# Substitutions in a minibinder directed at GrpE

The starting design is an 81-residue minibinder that lays two helices against protein GrpE from Candidatus Levybacteria.

Target sequence: MSKKKDKNDIKKVDEVEDVEKVESSEPENSELIECKKRVEELESIAKRALADYQNLEKRVREEKRGWILSTNRQLILRLLPVLDILVMASQHVDNQGLQLSIKQFGDVLRNESVERIETVGKDFDPTLMECVVTEKGEEGKVLSEIQAGYKMGDKVLRPAQVKVGKS

Starting design: MKFLAYLILALVTIIVNLTPDDEIAQKLFRPIIEAVKESDEPIEFDEEFEEKYREKIKNMRPGARELGEELLEVLEEKNRN

Backbone model:
């Protein structure tokens, strides 16, 4: 009873077992050889397709990361003018909470490698700064900062706008 | 990345501490709202951020608070998309 039931339930498995009972000499005929070649061809195609998919997935992931970094730069650039207004307003208000919150904003920026460009007293550097006004003073030195500049790592997000000395 | 969300929260915190009237609040919040709207990418954040944000703006003047709520709504749209 179980063999007949197994025979019915495992009809596909019995077919596999029946193939196992097929003598090895018969598997070498031209039909079996062609089938084996097709299996190998399909396996090769599958391996290549998998490799191509994995390479594509890696490339998409890398491009998405680059896109995210570019998006961060654009949004940060849009937010900096608001920060400029707030910093200016804070200079006219004696409020410790306000000063602490501005410091906290700077800390958030530094955690992501966004740093303020050092200006006053430094040599003018056209890769980091724009000279908007020259005045009498120490030649080539930054006399004052008109607008803060920011960099992210080695890339300048916004150059500082400075007043430069001219003897 | 949650960096942008927390950067905006820090900026809003500065605005809150400035205690602006409704006119000044609009001049400060509007550019931020527009910048977030024009961003094509999602801005990721979680429920902890939403809770912190609402806590920051809840005691603002009603007009300024409405602007803070509008910004949060735009952020939520960018988080879902």
């Amino acid at each position: 009873m179980s063999k007949k039931k197994d025979k019915n339930d495992i009809k596909k498995v019995d077919e596999v077992e029946d193939v196992e009972k097929v003598e090895s000499s018969e598997p070498e005929n031209s039909e079996l050889i062609e089938c084996k070649k097709r299996v190998e061809e399909l396996e090769s195609i599958a391996k290549r397709a998998l490799a191509d998919y994995q390479n594509l997935e890696k490339r998409v992931r890398e491009e998405k990361r680059g896109w995210i970094l570019s998006t961060n730069r654009q949004l940060i650039l849009r937010l900096l003018p608001v920060l400029d207004i707030l910093v200016m307003a804070s200079q006219h208000v004696d409020n410790q909470g306000l000063q602490l919150s501005i410091k906290q904003f700077g800390d958030v920026l530094r955690n992501e490698s966004v740093e303020r460009i050092e200006t006053v007293g430094k040599d003018f550097d056209p890769t980091l700064m724009e000279c908007v006004v020259t005045e009498k003073g120490e030649e080539g030195k930054v006399l004052s900062e008109i607008q803060a500049g920011y960099k992210m790592g080695d890339k300048v997000l916004r150059p500082a706008q400075v007043k430069v000395g001219k003897s | 990345m949650k960096f942008l969300a927390y950067l905006i929260l820090a900026l809003v915190t500065i605005i809150v501490n400035l205690t602006p009237d409704d006119e000044i609040a609009q001049k400060l919040f509007r550019p931020i709202i527009e910048a977030v709207k024009e961003s094509d990418e999602p801005i990721e954040f979680d429920e902890e951020f939403e809770e912190k944000y609402r806590e920051k703006i809840k005691n603002m003047r009603p007009g300024a608070r409405e602007l803070g709520e509008e910004l949060l709504e735009v952020l939520e749209e960018k988080n879902r998309n």

The binder's first helix, from Phe3 to Leu18, follows a largely hydrophobic surface that includes the target's Leu79, Leu86 and Phe105. Its second helix runs alongside, meeting target Val82 and Arg78. Structures and outcomes alike are computed predictions, with no laboratory measurement behind them. Each variant carries substitutions in the binder and is compared with the template, the best design up to that point.

## Leucine 4 to tryptophan, leucine 11 to methionine and asparagine 17 to arginine

In the first helix, Leu4 touches target Asn72 and Leu75, while Leu11 sits among target Leu79, Val82, Leu83, Leu86 and Phe105. Asn17 hydrogen-bonds to the target's Gly97 backbone and Ser101. The variant is predicted to bind far worse and cannot be placed reliably. Altered packing or lost hydrogen bonds could be responsible.

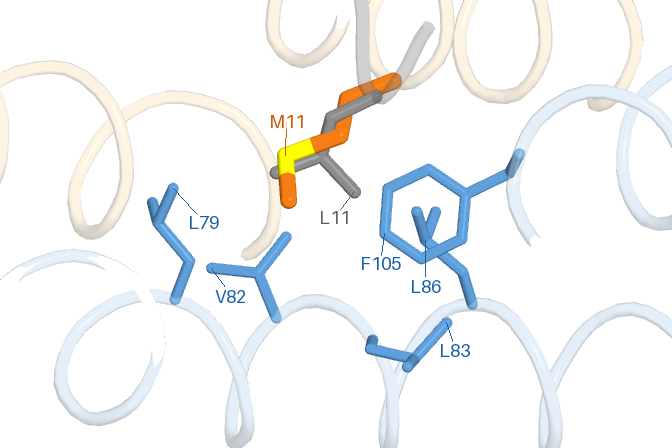
Leucine 11 to methionine near target Leu79, Leu86 and Phe105, with the old side chain gray, the new one orange and target residues blue. In every panel, a dashed line is a polar contact in that particular model; some don't hold up in repeat predictions, and the text doesn't count them.

## Isoleucine 32 to leucine

Ile32, in the second helix, rests against target Leu79 and Val82. The substitution is predicted to be strongly deleterious, leaving the binding mode uncertain. Both side chains are hydrophobic and equal in size, so branching probably matters here.

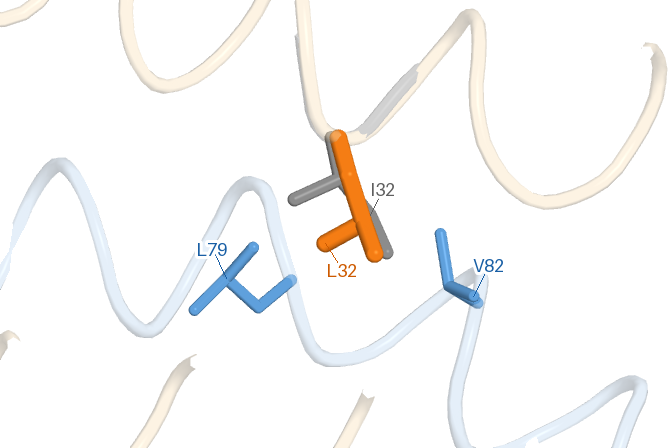
Isoleucine 32 to leucine, overlaid on the template's pose, with target Leu79 and Val82.

## Phenylalanine 3 to tyrosine, leucine 4 to arginine and isoleucine 15 to arginine

Phe3 contacts target Ile76, Val108, Leu109 and Glu112, Leu4 meets target Asn72 and Leu75, and Ile15 touches target Leu86. This variant underperforms badly in silico, with no dependable placement. Together, the added hydroxyl and charges plausibly clash with a mostly nonpolar surface.

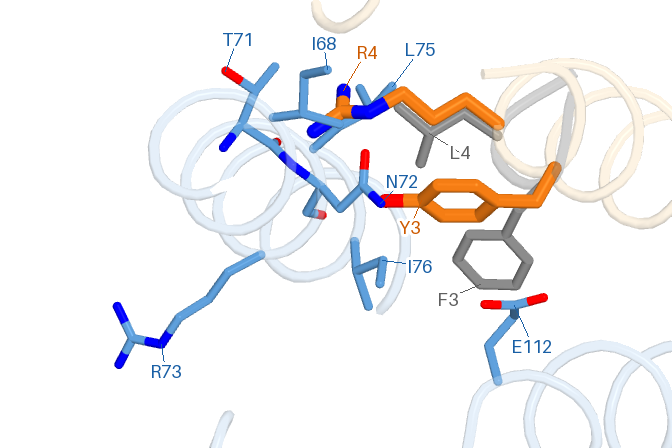
Phenylalanine 3 to tyrosine and leucine 4 to arginine, overlaid on the template's pose, near target Asn72, Leu75 and Ile76.

## Leucine 28 to isoleucine, isoleucine 32 to lysine and alanine 35 to valine

Along the second helix, Leu28 meets target Leu86, Ile32 target Leu79 and Val82, and Ala35 target Arg78. The result is a much poorer predicted binder of uncertain orientation. Burying lysine could be costly, although the other substitutions also change the helix's packing face.

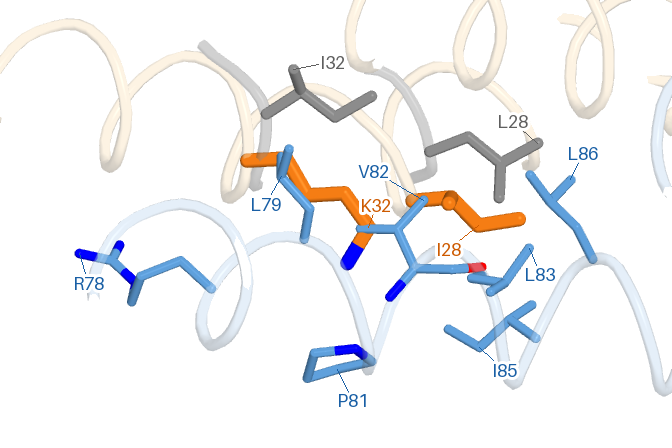
Leucine 28 to isoleucine and isoleucine 32 to lysine, overlaid on the template's pose, near target Leu79, Val82 and Leu86.

## Leucine 4 to glutamine, leucine 11 to tyrosine and glutamate 34 to methionine

Leu4 lies against target Leu75, Leu11 occupies the hydrophobic patch around target Leu83, and Glu34 grazes target Arg78. Predicted binding is far worse, and no trustworthy arrangement emerges. Polar groups replacing both leucines may contribute, but their effects cannot be separated from that of Met34.

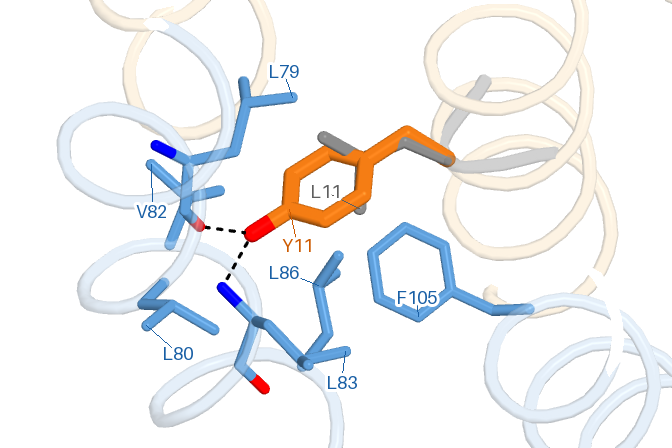
Leucine 11 to tyrosine among target Leu79, Val82, Leu83, Leu86 and Phe105.

## Glutamate 34 to valine

Glu34, in the second helix, makes only glancing contact with target Arg78. The variant underperforms in silico. Val34 has no persistent partner on the target, and the cost may reflect a lost attraction to the arginine or valine's weaker helix propensity.

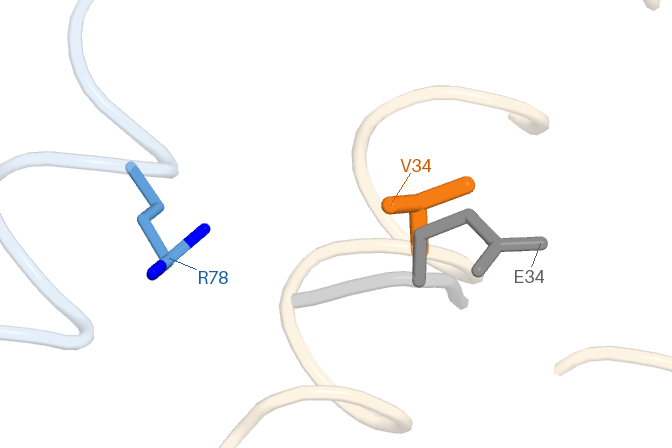
Glutamate 34 to valine near target Arg78.

## Isoleucine 14 to leucine, leucine 18 to phenylalanine and arginine 61 to proline

Ile14 contacts target Leu86, Ser101, Ile102 and Phe105, Leu18 touches target Ala89 and Leu98, and the loop residue Arg61 makes no lasting contact. The combination is predicted to be highly deleterious. Leu14 and Phe18 keep the old partners, and Phe18 also reaches target Leu86. However, the binder shifts, and its Leu11 and Leu28 both lose that leucine, suggesting that the new contact displaces existing packing.

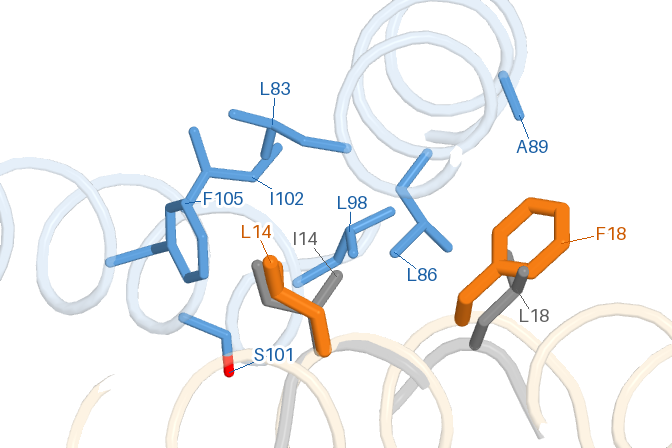
Isoleucine 14 to leucine and leucine 18 to phenylalanine near target Leu86, Leu98 and Phe105.

## Leucine 18 to proline

Leu18 covers target Ala89 and Leu98 from the end of the first helix. With proline, the design is predicted to bind much worse. Those contacts disappear, and binder Leu11 loses target Val82 and Leu83. Proline is short and lacks a backbone amide hydrogen, so it may both vacate the site and distort the helix.

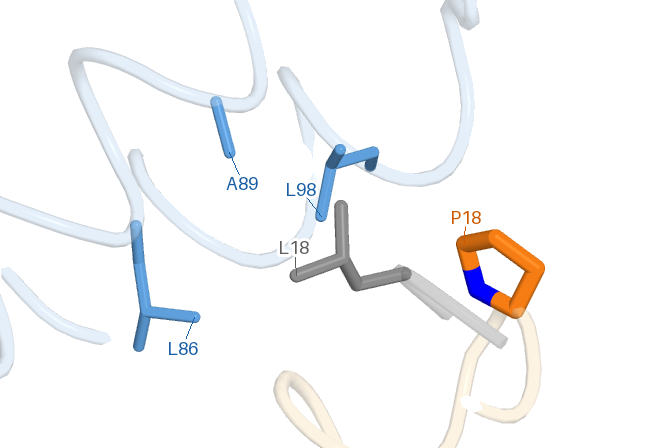
Leucine 18 to proline near target Leu86, Ala89 and Leu98.

## Glutamate 38 to lysine

Glu38, in the second helix, forms a salt bridge with target Arg78. Reversing its charge yields a far poorer predicted binder. Lys38 still touches the arginine, but the bridge is gone and binder Leu11 and Leu18 lose contacts. The charge pair probably helps seat the whole binder.

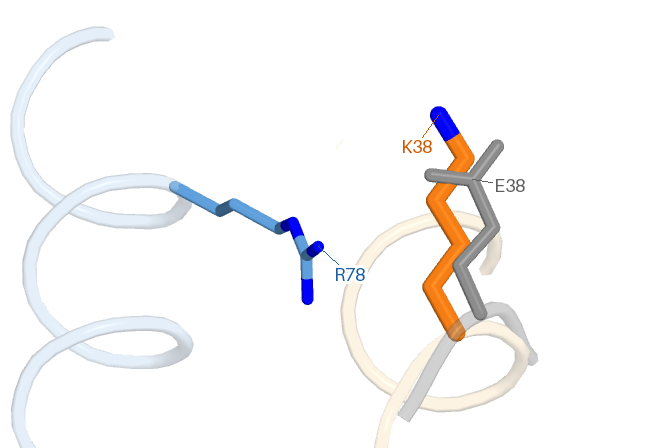
Glutamate 38 to lysine beside target Arg78.

## Leucine 11 to isoleucine

Leu11 nestles among target Leu79, Val82, Leu83, Leu86 and Phe105. The isomer underperforms severely in silico, and its position on the target is unresolved. Hydrophobicity alone appears insufficient, since branching nearer the backbone may spoil the fit.

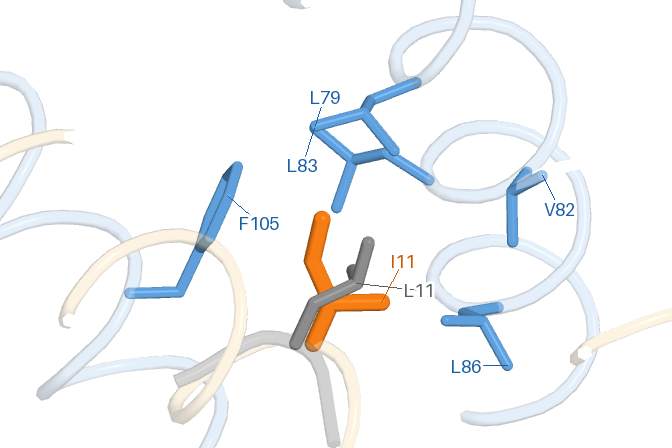
Leucine 11 to isoleucine among target Leu79, Val82, Leu83, Leu86 and Phe105.

## Phenylalanine 3 to tryptophan, glutamate 38 to tryptophan and glutamate 41 to methionine

Phe3 lies against target Ile76, Val108, Leu109 and Glu112, Glu38 pairs with target Arg78, and the loop residue Glu41 touches target Thr71. The variant is predicted to bind far worse. Trp3 gains target Asn72 but loses Val108 and Leu109, and Trp38 only brushes the arginine. Met41 adds target Trp67 and Ile68, apparently too little to offset the lost packing and salt bridge.

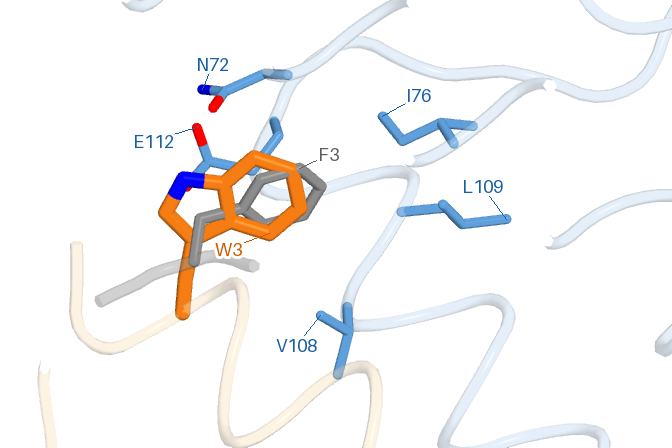
Phenylalanine 3 to tryptophan near target Asn72, Ile76, Val108 and Leu109.

## Isoleucine 14 to valine

Ile14 spans target Leu86, Ser101, Ile102 and Phe105. Shortening it is predicted to be deleterious. Val14 no longer reaches target Phe105, and binder Phe3 and Leu11 also lose contacts, suggesting that the missing carbon leaves the helix less snugly seated.

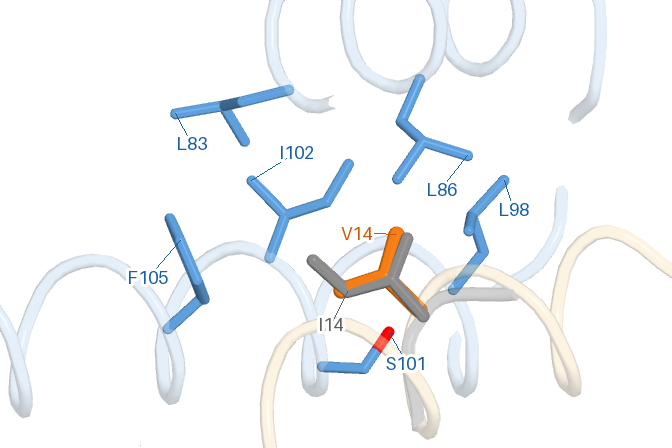
Isoleucine 14 to valine near target Leu86, Ile102 and Phe105.

## Methionine 1 to arginine

Met1, at the binder's amino terminus, has no regular contact with the target. This variant outperforms the template in silico and replaces it. Arg1 reaches target Ile68, probably extending the interface at its edge, where a charged tip can stay solvated.

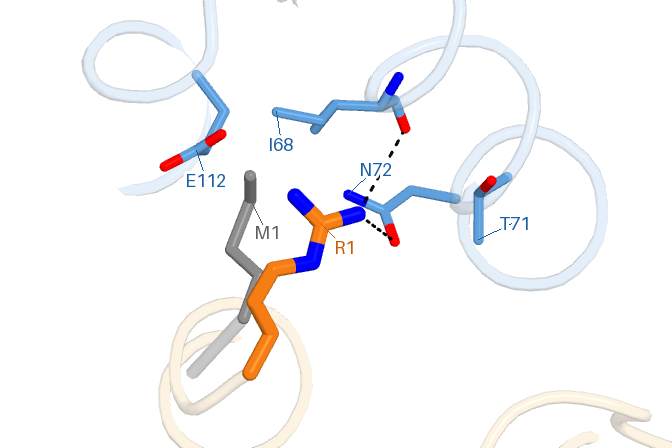
Methionine 1 to arginine near target Ile68, Asn72 and Glu112.

## Methionine 60 to alanine

Met60 lies in a loop away from the target. Its truncation is predicted to be strongly deleterious, with no reliable binding mode. Target contacts do not explain this, though methionine may support the binder's own fold.

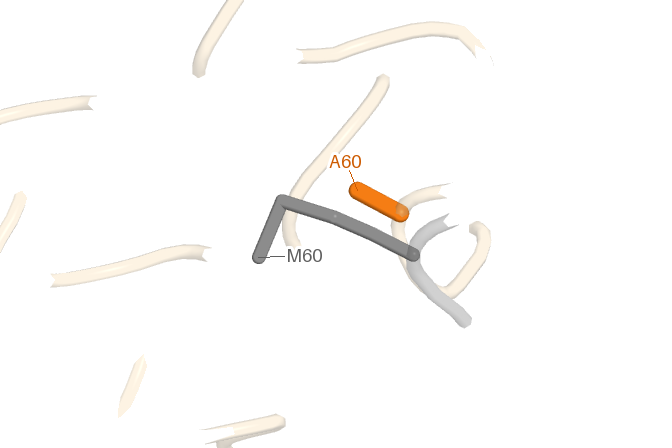
Methionine 60 to alanine, with no target residue close enough to be drawn.

## Proline 42 to glutamate

Pro42 is a loop residue without a consistent target partner. The variant is a much poorer predicted binder. Glu42 also stays clear of the target, while binder Leu11 loses target Val82 and binder Leu18 loses target Leu98. Local contacts do not explain these distant losses.

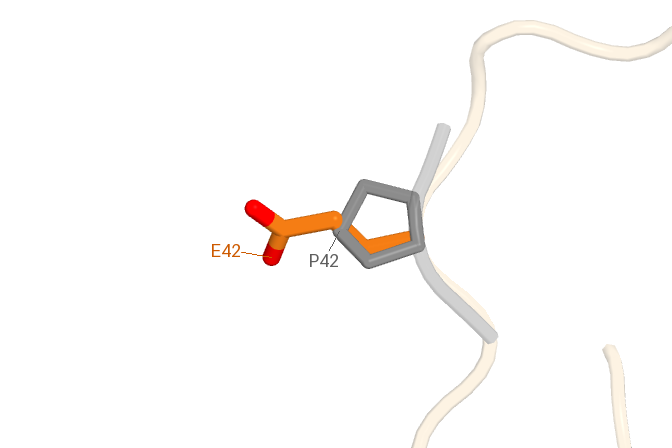
Proline 42 to glutamate, with no target residue close enough to be drawn.

## Serine 39 to threonine

Ser39, just beyond the second helix, makes no sustained target contact. The variant underperforms by a wide margin in silico. Thr39 skims target Thr71 and Leu75, contacts too faint to account for the result.

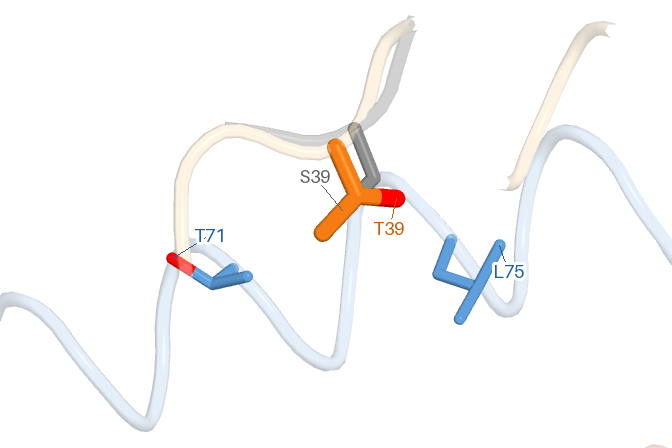
Serine 39 to threonine near target Thr71 and Leu75.

## Leucine 7 to arginine, leucine 11 to phenylalanine and glutamate 34 to leucine

Leu7 contacts target Leu79, Phe105, Val108 and Leu109, Leu11 fills the adjoining hydrophobic patch, and Glu34 grazes target Arg78. Binding is predicted to be far worse, and the complex is poorly defined. A buried charge at position 7 and crowding at position 11 are plausible causes, though neither is isolated.

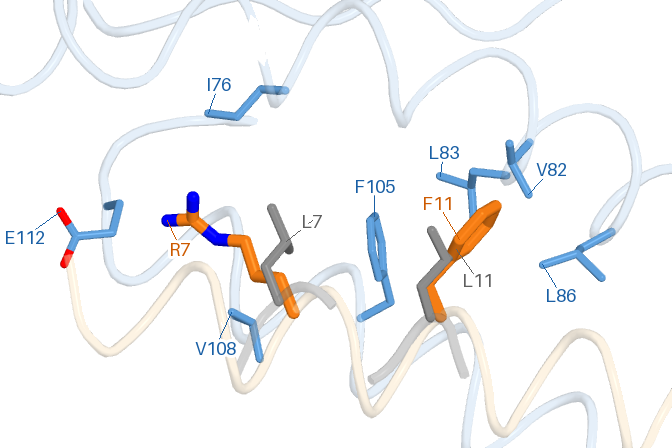
Leucine 7 to arginine and leucine 11 to phenylalanine, overlaid on the template's pose, near target Leu86, Phe105 and Val108.

## Tyrosine 6 to glutamate, serine 39 to threonine and proline 42 to glutamate

Tyr6, in the first helix, lightly touches target Val108, while Ser39 and Pro42 hold no lasting contacts. The combination is predicted to be beneficial and becomes the template. Glu6 still only brushes the valine, and neither loop residue engages the target, so contacts do not explain the gain. Thr39 and Glu42 were each strongly unfavorable alone, implying that their effects depend on context; Glu6 was never tested separately.

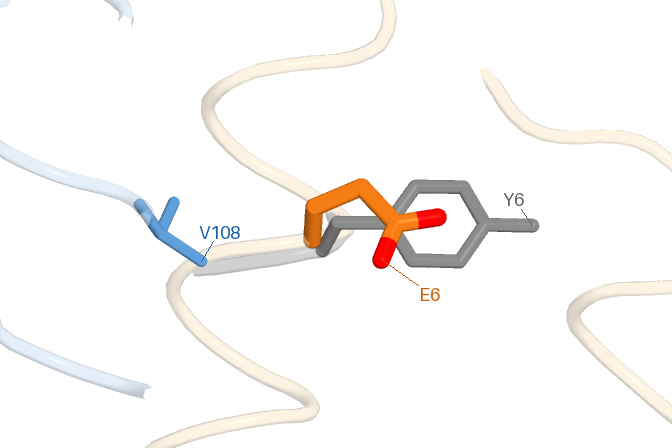
Tyrosine 6 to glutamate near target Val108.

## The resulting design

The best design carries Arg1, Glu6, Thr39 and Glu42, and is predicted to bind far better than the starting design.

Final design: RKFLAELILALVTIIVNLTPDDEIAQKLFRPIIEAVKETDEEIEFDEEFEEKYREKIKNMRPGARELGEELLEVLEEKNRN

Its confidently modelled interface preserves the original hydrophobic contacts. Arg1 now forms a salt bridge with target Glu112, and Asn17 adds a backbone hydrogen bond to target Asn95.

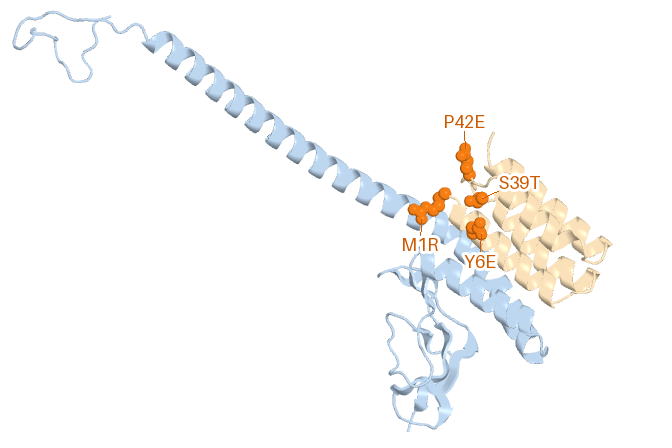
The final complex, with the target pale blue, the binder pale orange and side chains that differ from the start as orange spheres.

## What the target wants from a binder

The predictions favor a closely fitted hydrophobic face, with binder Phe3, Leu4, Leu7, Leu11, Ile14, Ile15, Leu18, Leu28 and Ile32 covering the surface around target Leu79, Val82, Leu86 and Phe105. Single substitutions support leucine at positions 11 and 18 and isoleucine at 14 and 32; evidence for the others comes from combined substitutions and modelled contacts.

Around this face, the predictions favor acidic residues at binder positions 34 and 38 near target Arg78, and arginine at position 1 near target Ile68 and Glu112. They also retain Asn17, which hydrogen-bonds to target Gly97 and Ser101. They argue against charge or extra bulk in the hydrophobic face, isomer swaps at positions 11 and 32, proline at 18 and truncation of Met60. Thr39 and Glu42 are favored only in combination with each other and Glu6.